An arginine on an exposed strand is the landmark of this site on the target, tRNA-specific adenosine deaminase. Helices and a loop surround it with nonpolar patches and scattered charges.

Target sequence: MPEQTILNSDEAYMSMAIELAQAAFRLGDVPVGAVLVDARGEVIARAFNNKEALQDPTAHAELTAIVQGAKACGSWRLNDCLLYVTKEPCVMCAGAILACRLKRLVYGCNDPKGGAVNSLYCLLHDDRLNHQVEVTAGVLQQQCAGLLRAFFANLRQKKS

Starting design, a 70-residue minibinder with three helices: NAFDEFQKLALYLPMSQFIEIIDLYAELEKYYYKKYLGDDGDDDEKKVKINNFIFKILIKKMREMIRRNQ

This is the structural model for those sequences.
């Protein structure tokens, strides 16, 4: 096995997701970024929020990463994959995470208004589900939250 | 379709080069929105058409960058 699994730290993958969130910020979208990592530690999707550019309400970083990752793998099953996302997933993305049988979700900051993992709902921790997702929260959370605060502060200024 | 190809090609670039592509994307969006949207800033159909055109430009640039990295 000369090409062993080489994983970066959670912080390293989250830093990549933060760079992608900054990309969404520059494009005028909510600054959320995501990377999908396979069992070998390879990044198989790089995504950011793109709702405004595509005029697509489902163009969240998480869903885009899952769709791209499934295409890269040639399978809807991502049961050996890790998803790093800068903000807690909403209901839609939590559903997508379950649908693709994700192994592990890592997220940065909570979303008190729309988060479906640990805020409004706990959709990934229901014992009735036939698939359980490992969840790690809070990785680089101050940086992730800071981007969101800056973005919404800018929106208030543009409205004046 | 163009967005799918853009996403696929992103994986063949180092992150630093992909961020350069995003910076170009932001500049092209600013330029073409001003040129073709004007005061129609809420015309979502035009925005989608402009962004599809921009993705084609970015795809061409990304392919050139990938080739040079070989």
């Amino acid at each position: 096995m000369p090409e062993q699994t080489i994983l970066n730290s959670d912080e390293a993958y989250m830093s990549m997701a933060i760079e992608l969130a900054q990309a969404a910020f520059r494009l005028g979208d909510v600054p959320v970024g995501a990377v999908l990592v396979d069992a070998r530690g390879e990044v198989i999707a790089r995504a950011f929020n793109n709702k405004e550019a595509l005029q697509d309400p489902t163009a969240h970083a998480e869903l885009t990463a899952i769709v791209q990752g499934a295409k890269a793998c040639g399978s809807w099953r991502l049961n050996d994959c890790l998803l790093y996302v800068t903000k807690e997933p909403c209901v839609m993305c939590a559903g997508a995470i379950l649908a693709c049988r994700l192994k592990r979700l890592v997220y940065g900051c909570n979303d008190p208004k729309g988060g479906a993992v640990n805020s409004l709902y706990c959709l990934l921790h229901d014992d009735r589900l036939n698939h359980q997702v490992e969840v790690t929260a809070g990785v680089l959370q101050q940086q992730c939250a800071g981007l969101l605060r800056a973005f919404f502060a800018n929106l208030r200024q543009k409205k004046s | 379709n163009a967005f799918d190809e853009f996403q696929k090609l992103a994986l063949y670039l180092p992150m630093s080069q992909f961020i350069e592509i995003i910076d170009l994307y932001a500049e092209l969006e600013k330029y073409y929105y001003k040129k073709y949207l004007g005061d129609d800033g809420d015309d979502d159909e035009k925005k989608v058409k402009i962004n599809n055109f921009i993705f084609k430009i970015l795809i061409k640039k990304m392919r050139e960058m990938i080739r040079r990295n070989q």

All structures and binding outcomes here are computed, not measured in a laboratory.

At the start, the backbone of binder Ala10 and Leu13 hydrogen-bonds to that arginine, Arg46, while binder Gln7 bonds to its backbone. The binder's second helix lies across target Leu20, Ala23 and Phe48, and its third meets the target loop at Ala53 to Gln55. Each step makes replacements in the working design, the best binder so far.

## Step 1: M15N

The prediction for M15N is reduced affinity. Binder Met15, in the second helix, rests against target Met16 and Arg46. Asparagine is shorter and polar, so it probably cannot fill that space, though the variant has no reliable pose to check. Met15 stays.

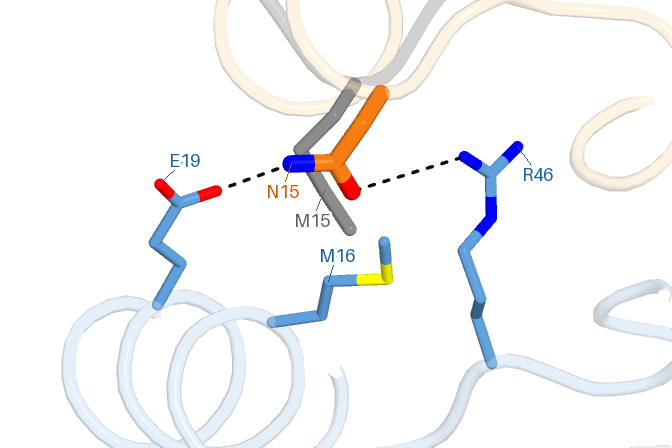
M15N, with the old side chain gray, the new one orange, and target Met16, Glu19 and Arg46 blue. Each close-up shows one of several predicted models, with close polar atoms joined by dashes; the discussion ignores those that don't recur across predictions.

## Step 2: I19M and D44N

Against the working design, I19M with D44N likely wins on binding by a wide margin. In the third helix, binder Asn44 keeps aspartate's contact with target Gln55 and adds a hydrogen bond; an amide can donate as well as accept. Binder Met19 only grazes target Glu19, where isoleucine packed, and binder Phe3 gains contact with target Asn50. Credit cannot be divided, and both replacements carry forward.

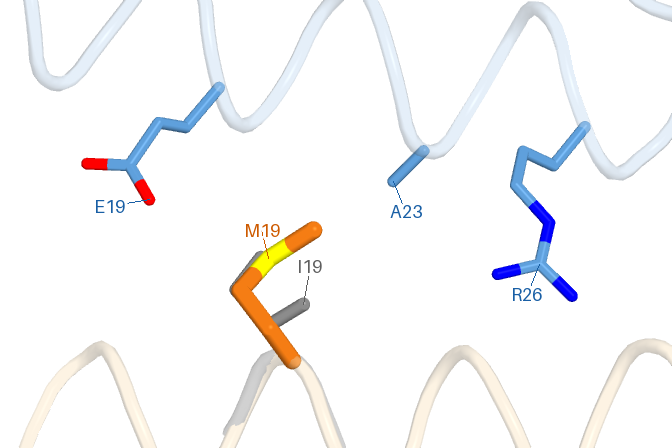
I19M beside target Glu19, Ala23 and Arg26.

## Step 3: K8E and N51L

Predicted binding after K8E and N51L is far worse than the working design's. Binder Asn51 hydrogen-bonds to the backbone of target Ala53, which leucine can only lean against. Binder Asn44 and Val48 also lose packing with target Gln55, suggesting a loosened third helix. Binder position 8 remains marginal. Neither replacement is kept.

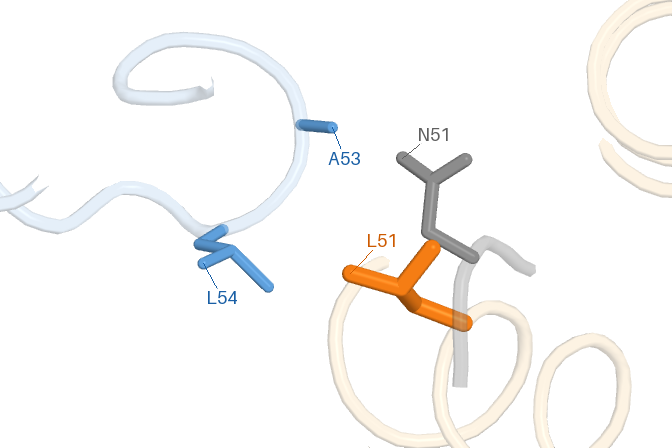
N51L beside target Ala53 and Leu54.

## Step 4: K8T

When K8T is introduced, the modelled complex is about as tight as before. Lysine and threonine at this first-helix position both just brush target Gln68, so there is probably little to gain or lose. Lys8 stays.

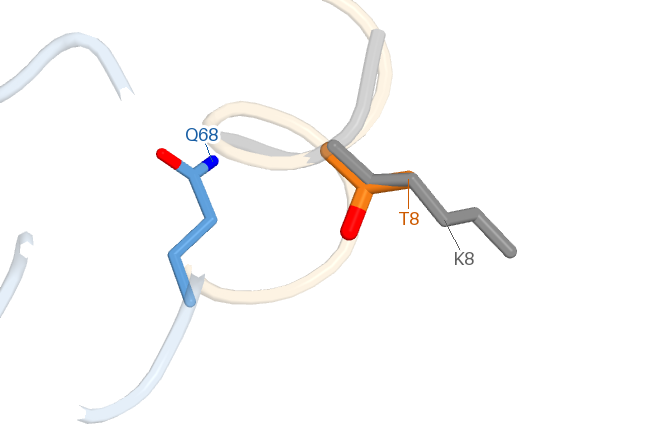
K8T near target Gln68.

## Step 5: E29Q

E29Q is predicted to enhance affinity. This second-helix residue hardly reaches target Leu27 in either form, so the contacts do not explain the gain. Removing a negative charge while keeping the shape may help. Gln29 joins the working design.

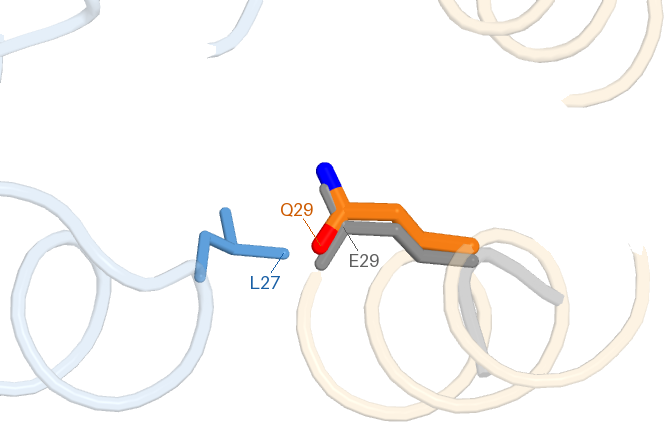
E29Q near target Leu27.

## Step 6: F3V and L13K

F3V with L13K likely loses heavily to the working design on binding. Binder Phe3, in the first helix, spans target Asn50, Leu54 and Thr64, whereas valine reaches only Leu54. Binder Gln7 also loses its bond to target Arg46. Binder Lys13 preserves the loop's backbone bond, so suspicion falls on the missing ring, without proof. Both are discarded.

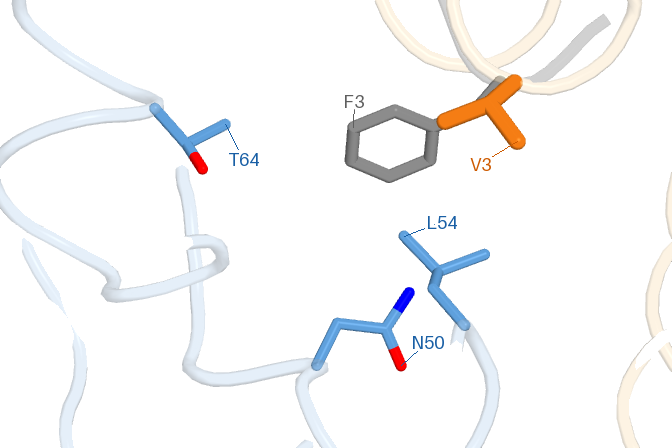
F3V with target Asn50, Leu54 and Thr64.

## Step 7: L11K, M19I and K46G

After L11K, M19I and K46G, binding is expected to be worse. Binder Leu11 lies against target Ile44 and Ala45, and lysine holds only Ile44. Binder Ile19 skims the target, and binder position 46 makes no lasting contact, although glycine could destabilize its helix. The cause is unresolved, and none is kept.

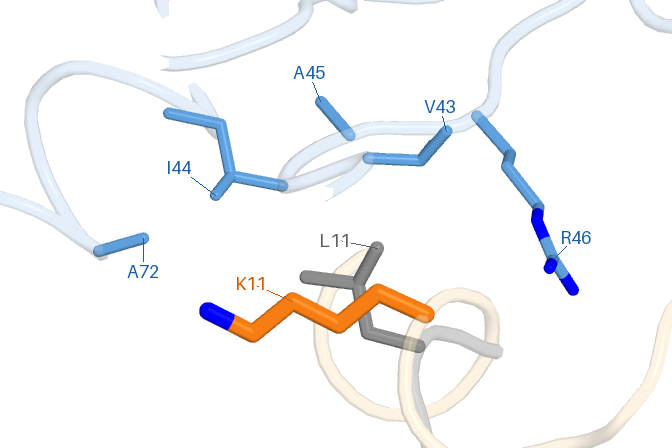
L11K with target Ile44, Ala45 and Arg46.

## Step 8: Y25F

With Y25F, the computed strength of the complex is essentially unchanged. Either ring, projecting from the second helix, covers target Leu27, which suggests that the hydroxyl adds little. Tyr25 stays.

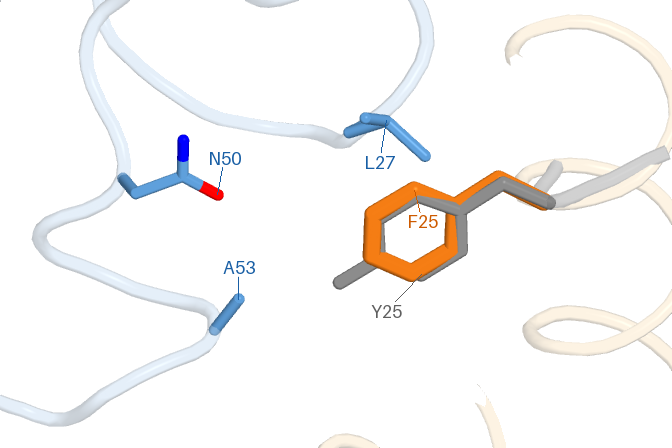
Y25F with target Leu27, Asn50 and Ala53.

## Step 9: L11K

Alone, L11K is predicted to be affinity-neutral. Contact with target Ala45 goes again, but lysine's long carbon chain still meets Ile44, and binder Lys8 gains a backbone hydrogen bond to target Gln68. The loss in step 7 therefore probably involves M19I, K46G or both. Leu11 stays.

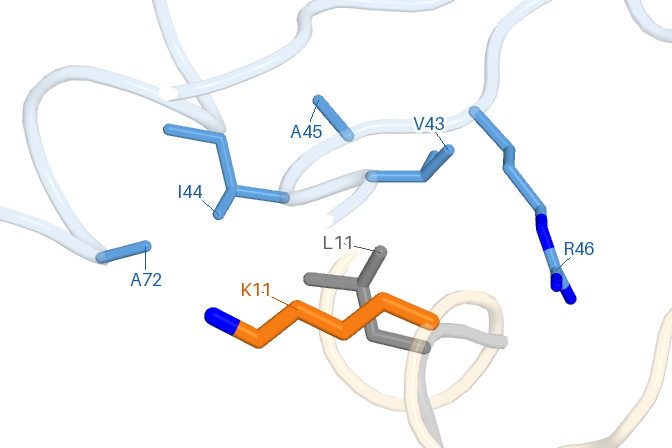
L11K beside target Val43 to Arg46 and Ala72.

## Step 10: F3R, L11K and F55D

Against the working design, the combination of F3R, L11K and F55D likely loses on binding. Binder Arg3 bonds to target Asn50 but leaves Thr64, and binder Asp55 gives up phenylalanine's contact with target Leu54. Binder Lys11 bonds to the backbone of target Ile44, while binder Gln7 trades target Arg46 for Phe48 and Asn50.

The salt bridge to target Lys71 and the hydrogen bond to Gln55 also vanish. The new polar contacts apparently cannot repay these losses, and nothing is kept.

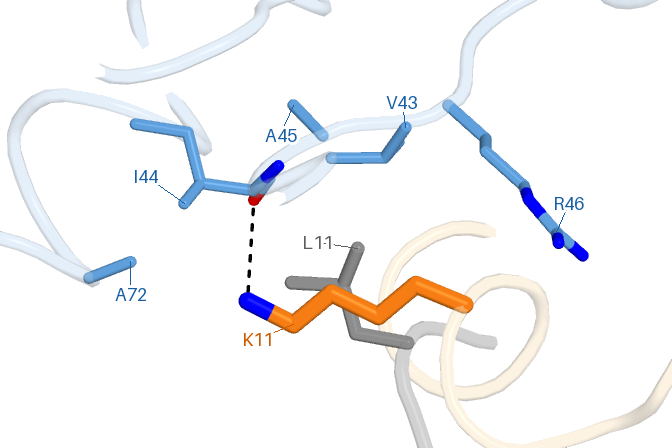
L11K near target Ile44, Ala45 and Arg46.

## Step 11: F3L and Q29I

Modelled binding after F3L and Q29I is far worse. Binder Leu3, like valine, reaches only target Leu54, and binder Gln7 again loses its bond to target Arg46. Binder Val48 loses its hold on the target loop, while Ile29 remains peripheral. Being nonpolar seems insufficient at position 3, though Q29I may share the blame. Both are dropped.

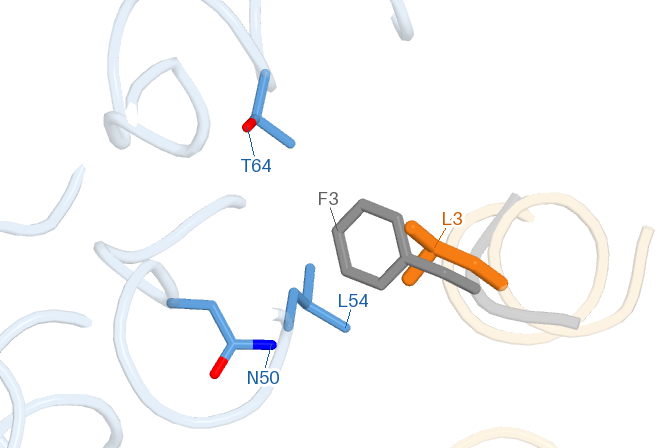
F3L with target Asn50, Leu54 and Thr64.

## Step 12: F3N, L13D and V48Y

When F3N, L13D and V48Y are introduced, the predicted complex is far weaker. The binder loses its Phe3 ring, gains a charge in its loop, and puts a bulky ring where Val48 fits against target Leu54 and Gln55. No trustworthy pose shows which matters most. The working design stands.

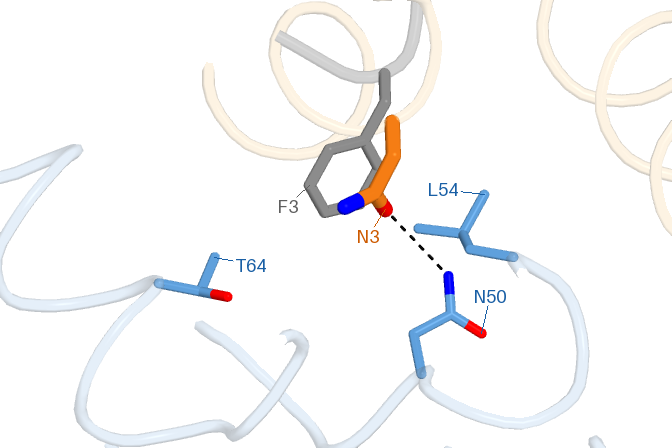
F3N with target Asn50, Leu54 and Thr64.

## Step 13: A10W, I22Y and N51V

The prediction for A10W, I22Y and N51V is sharply reduced affinity. Binder Ala10 sits by target Arg46, and binder Ile22 against target Ala23 and Phe48, so large rings may crowd both places. Valine cannot make asparagine's side-chain bond to target Ala53. With the pose uncertain, these are only inferences. None carries forward.

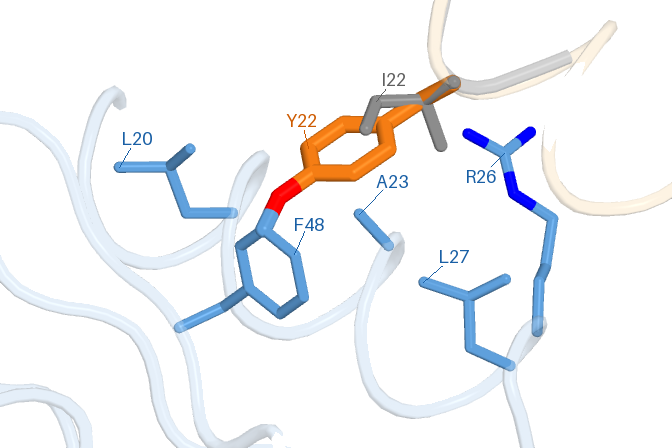
I22Y among target Leu20, Ala23, Arg26, Leu27 and Phe48.

## Step 14: F3P, K8L and P14Y

Together, F3P, K8L and P14Y likely lose badly on binding, and the variant cannot be placed with confidence. Proline removes the ring that spans target Asn50, Leu54 and Thr64. Binder Lys8 and Pro14 scarcely meet the target, but replacing Pro14 may slacken the binder's loop. All are discarded.

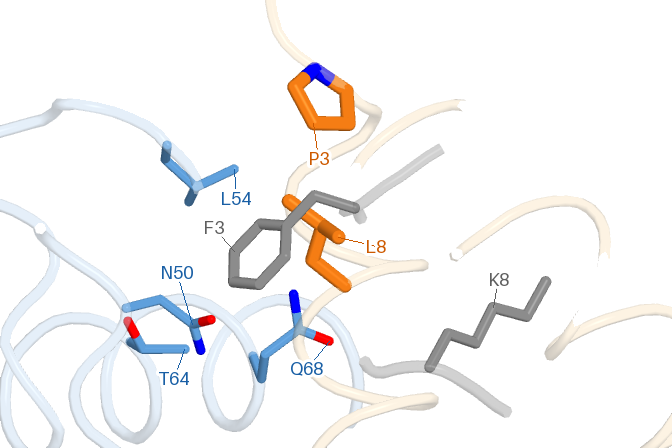
F3P and K8L laid onto the earlier design's pose, with target Asn50, Leu54, Thr64 and Gln68.

## Step 15: Q7L, M19I and V48A

After Q7L, M19I and V48A, expected binding falls far below the working design's. Binder Leu7 still meets target Gln68 but has no amide to bond to the Arg46 backbone. Binder Ala48 loses valine's packing against target Leu54 and Gln55, Ile19 stays marginal, and binder Phe18 parts from target Phe48. Several losses may add up, and nothing is kept.

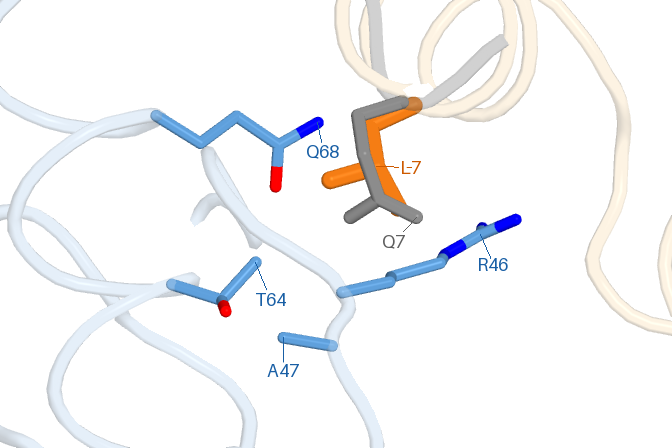
Q7L with target Arg46, Ala47, Thr64 and Gln68.

## Step 16: D4N, A10S and N44G

When D4N, A10S and N44G are introduced, the modelled complex is tighter. Binder Asn4 gives up the salt bridge to target Lys71, binder Gly44 loses the hydrogen bond to target Gln55, and binder Ser10 keeps the backbone bond to target Arg46. The contacts do not explain the gain, but they suggest that neither lost interaction is essential. All three carry forward.

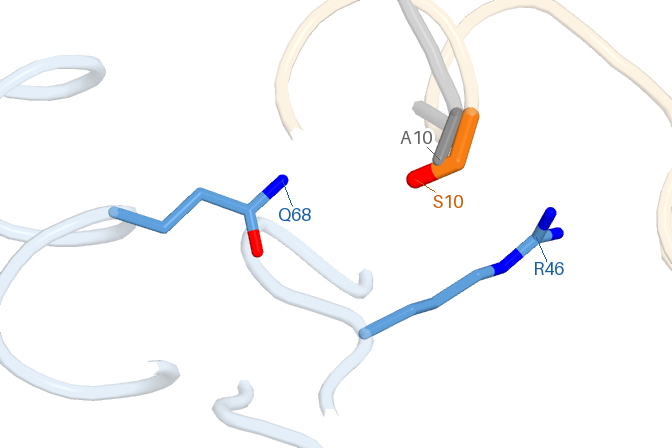
A10S with target Arg46 and Gln68.

## What the target wants

The best design carries D4N, A10S, I19M, E29Q and D44G relative to the start, and is predicted to bind far better, with a confidently modelled interface.

Final sequence: NAFNEFQKLSLYLPMSQFMEIIDLYAELQKYYYKKYLGDDGDDGEKKVKINNFIFKILIKKMREMIRRNQ

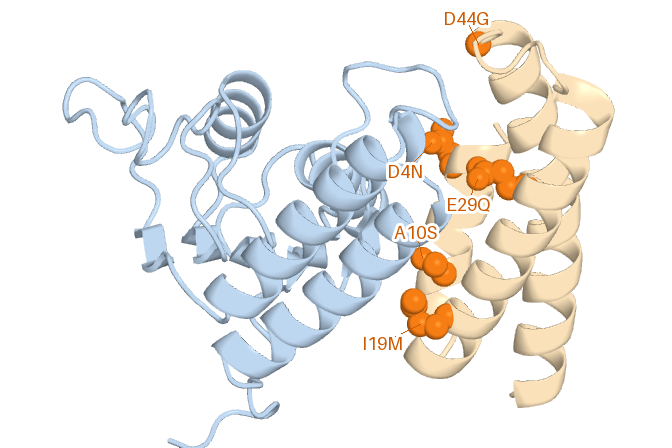
The final complex, with the target pale blue, the binder pale orange, and side chains that differ from the start as orange spheres.

The predictions favor a broad nonpolar face: binder Phe3 across target Asn50, Leu54 and Thor64; binder Met15, Phe18 and Ile22 over target Met16, Leu20, Ala23 and Phe48; and binder Val48 and Phe55 against target Leu54. They also favor amides at binder positions 7 and 51 that bond to the target's backbone, and a binder backbone at 10 and 13 placed to meet target Arg46. Most of this rests on contacts and combined replacements, since only Met15 among these is tested alone.

At the binder's edge, neutral glutamine is preferred to glutamate at 29, while threonine at 8, lysine at 11 and phenylalanine at 25 are tolerated. The predictions argue against replacing the Phe3 ring, putting short polar residues on the nonpolar face, exchanging the amides at 7 and 51 for hydrocarbons, or forcing large rings into closely packed positions.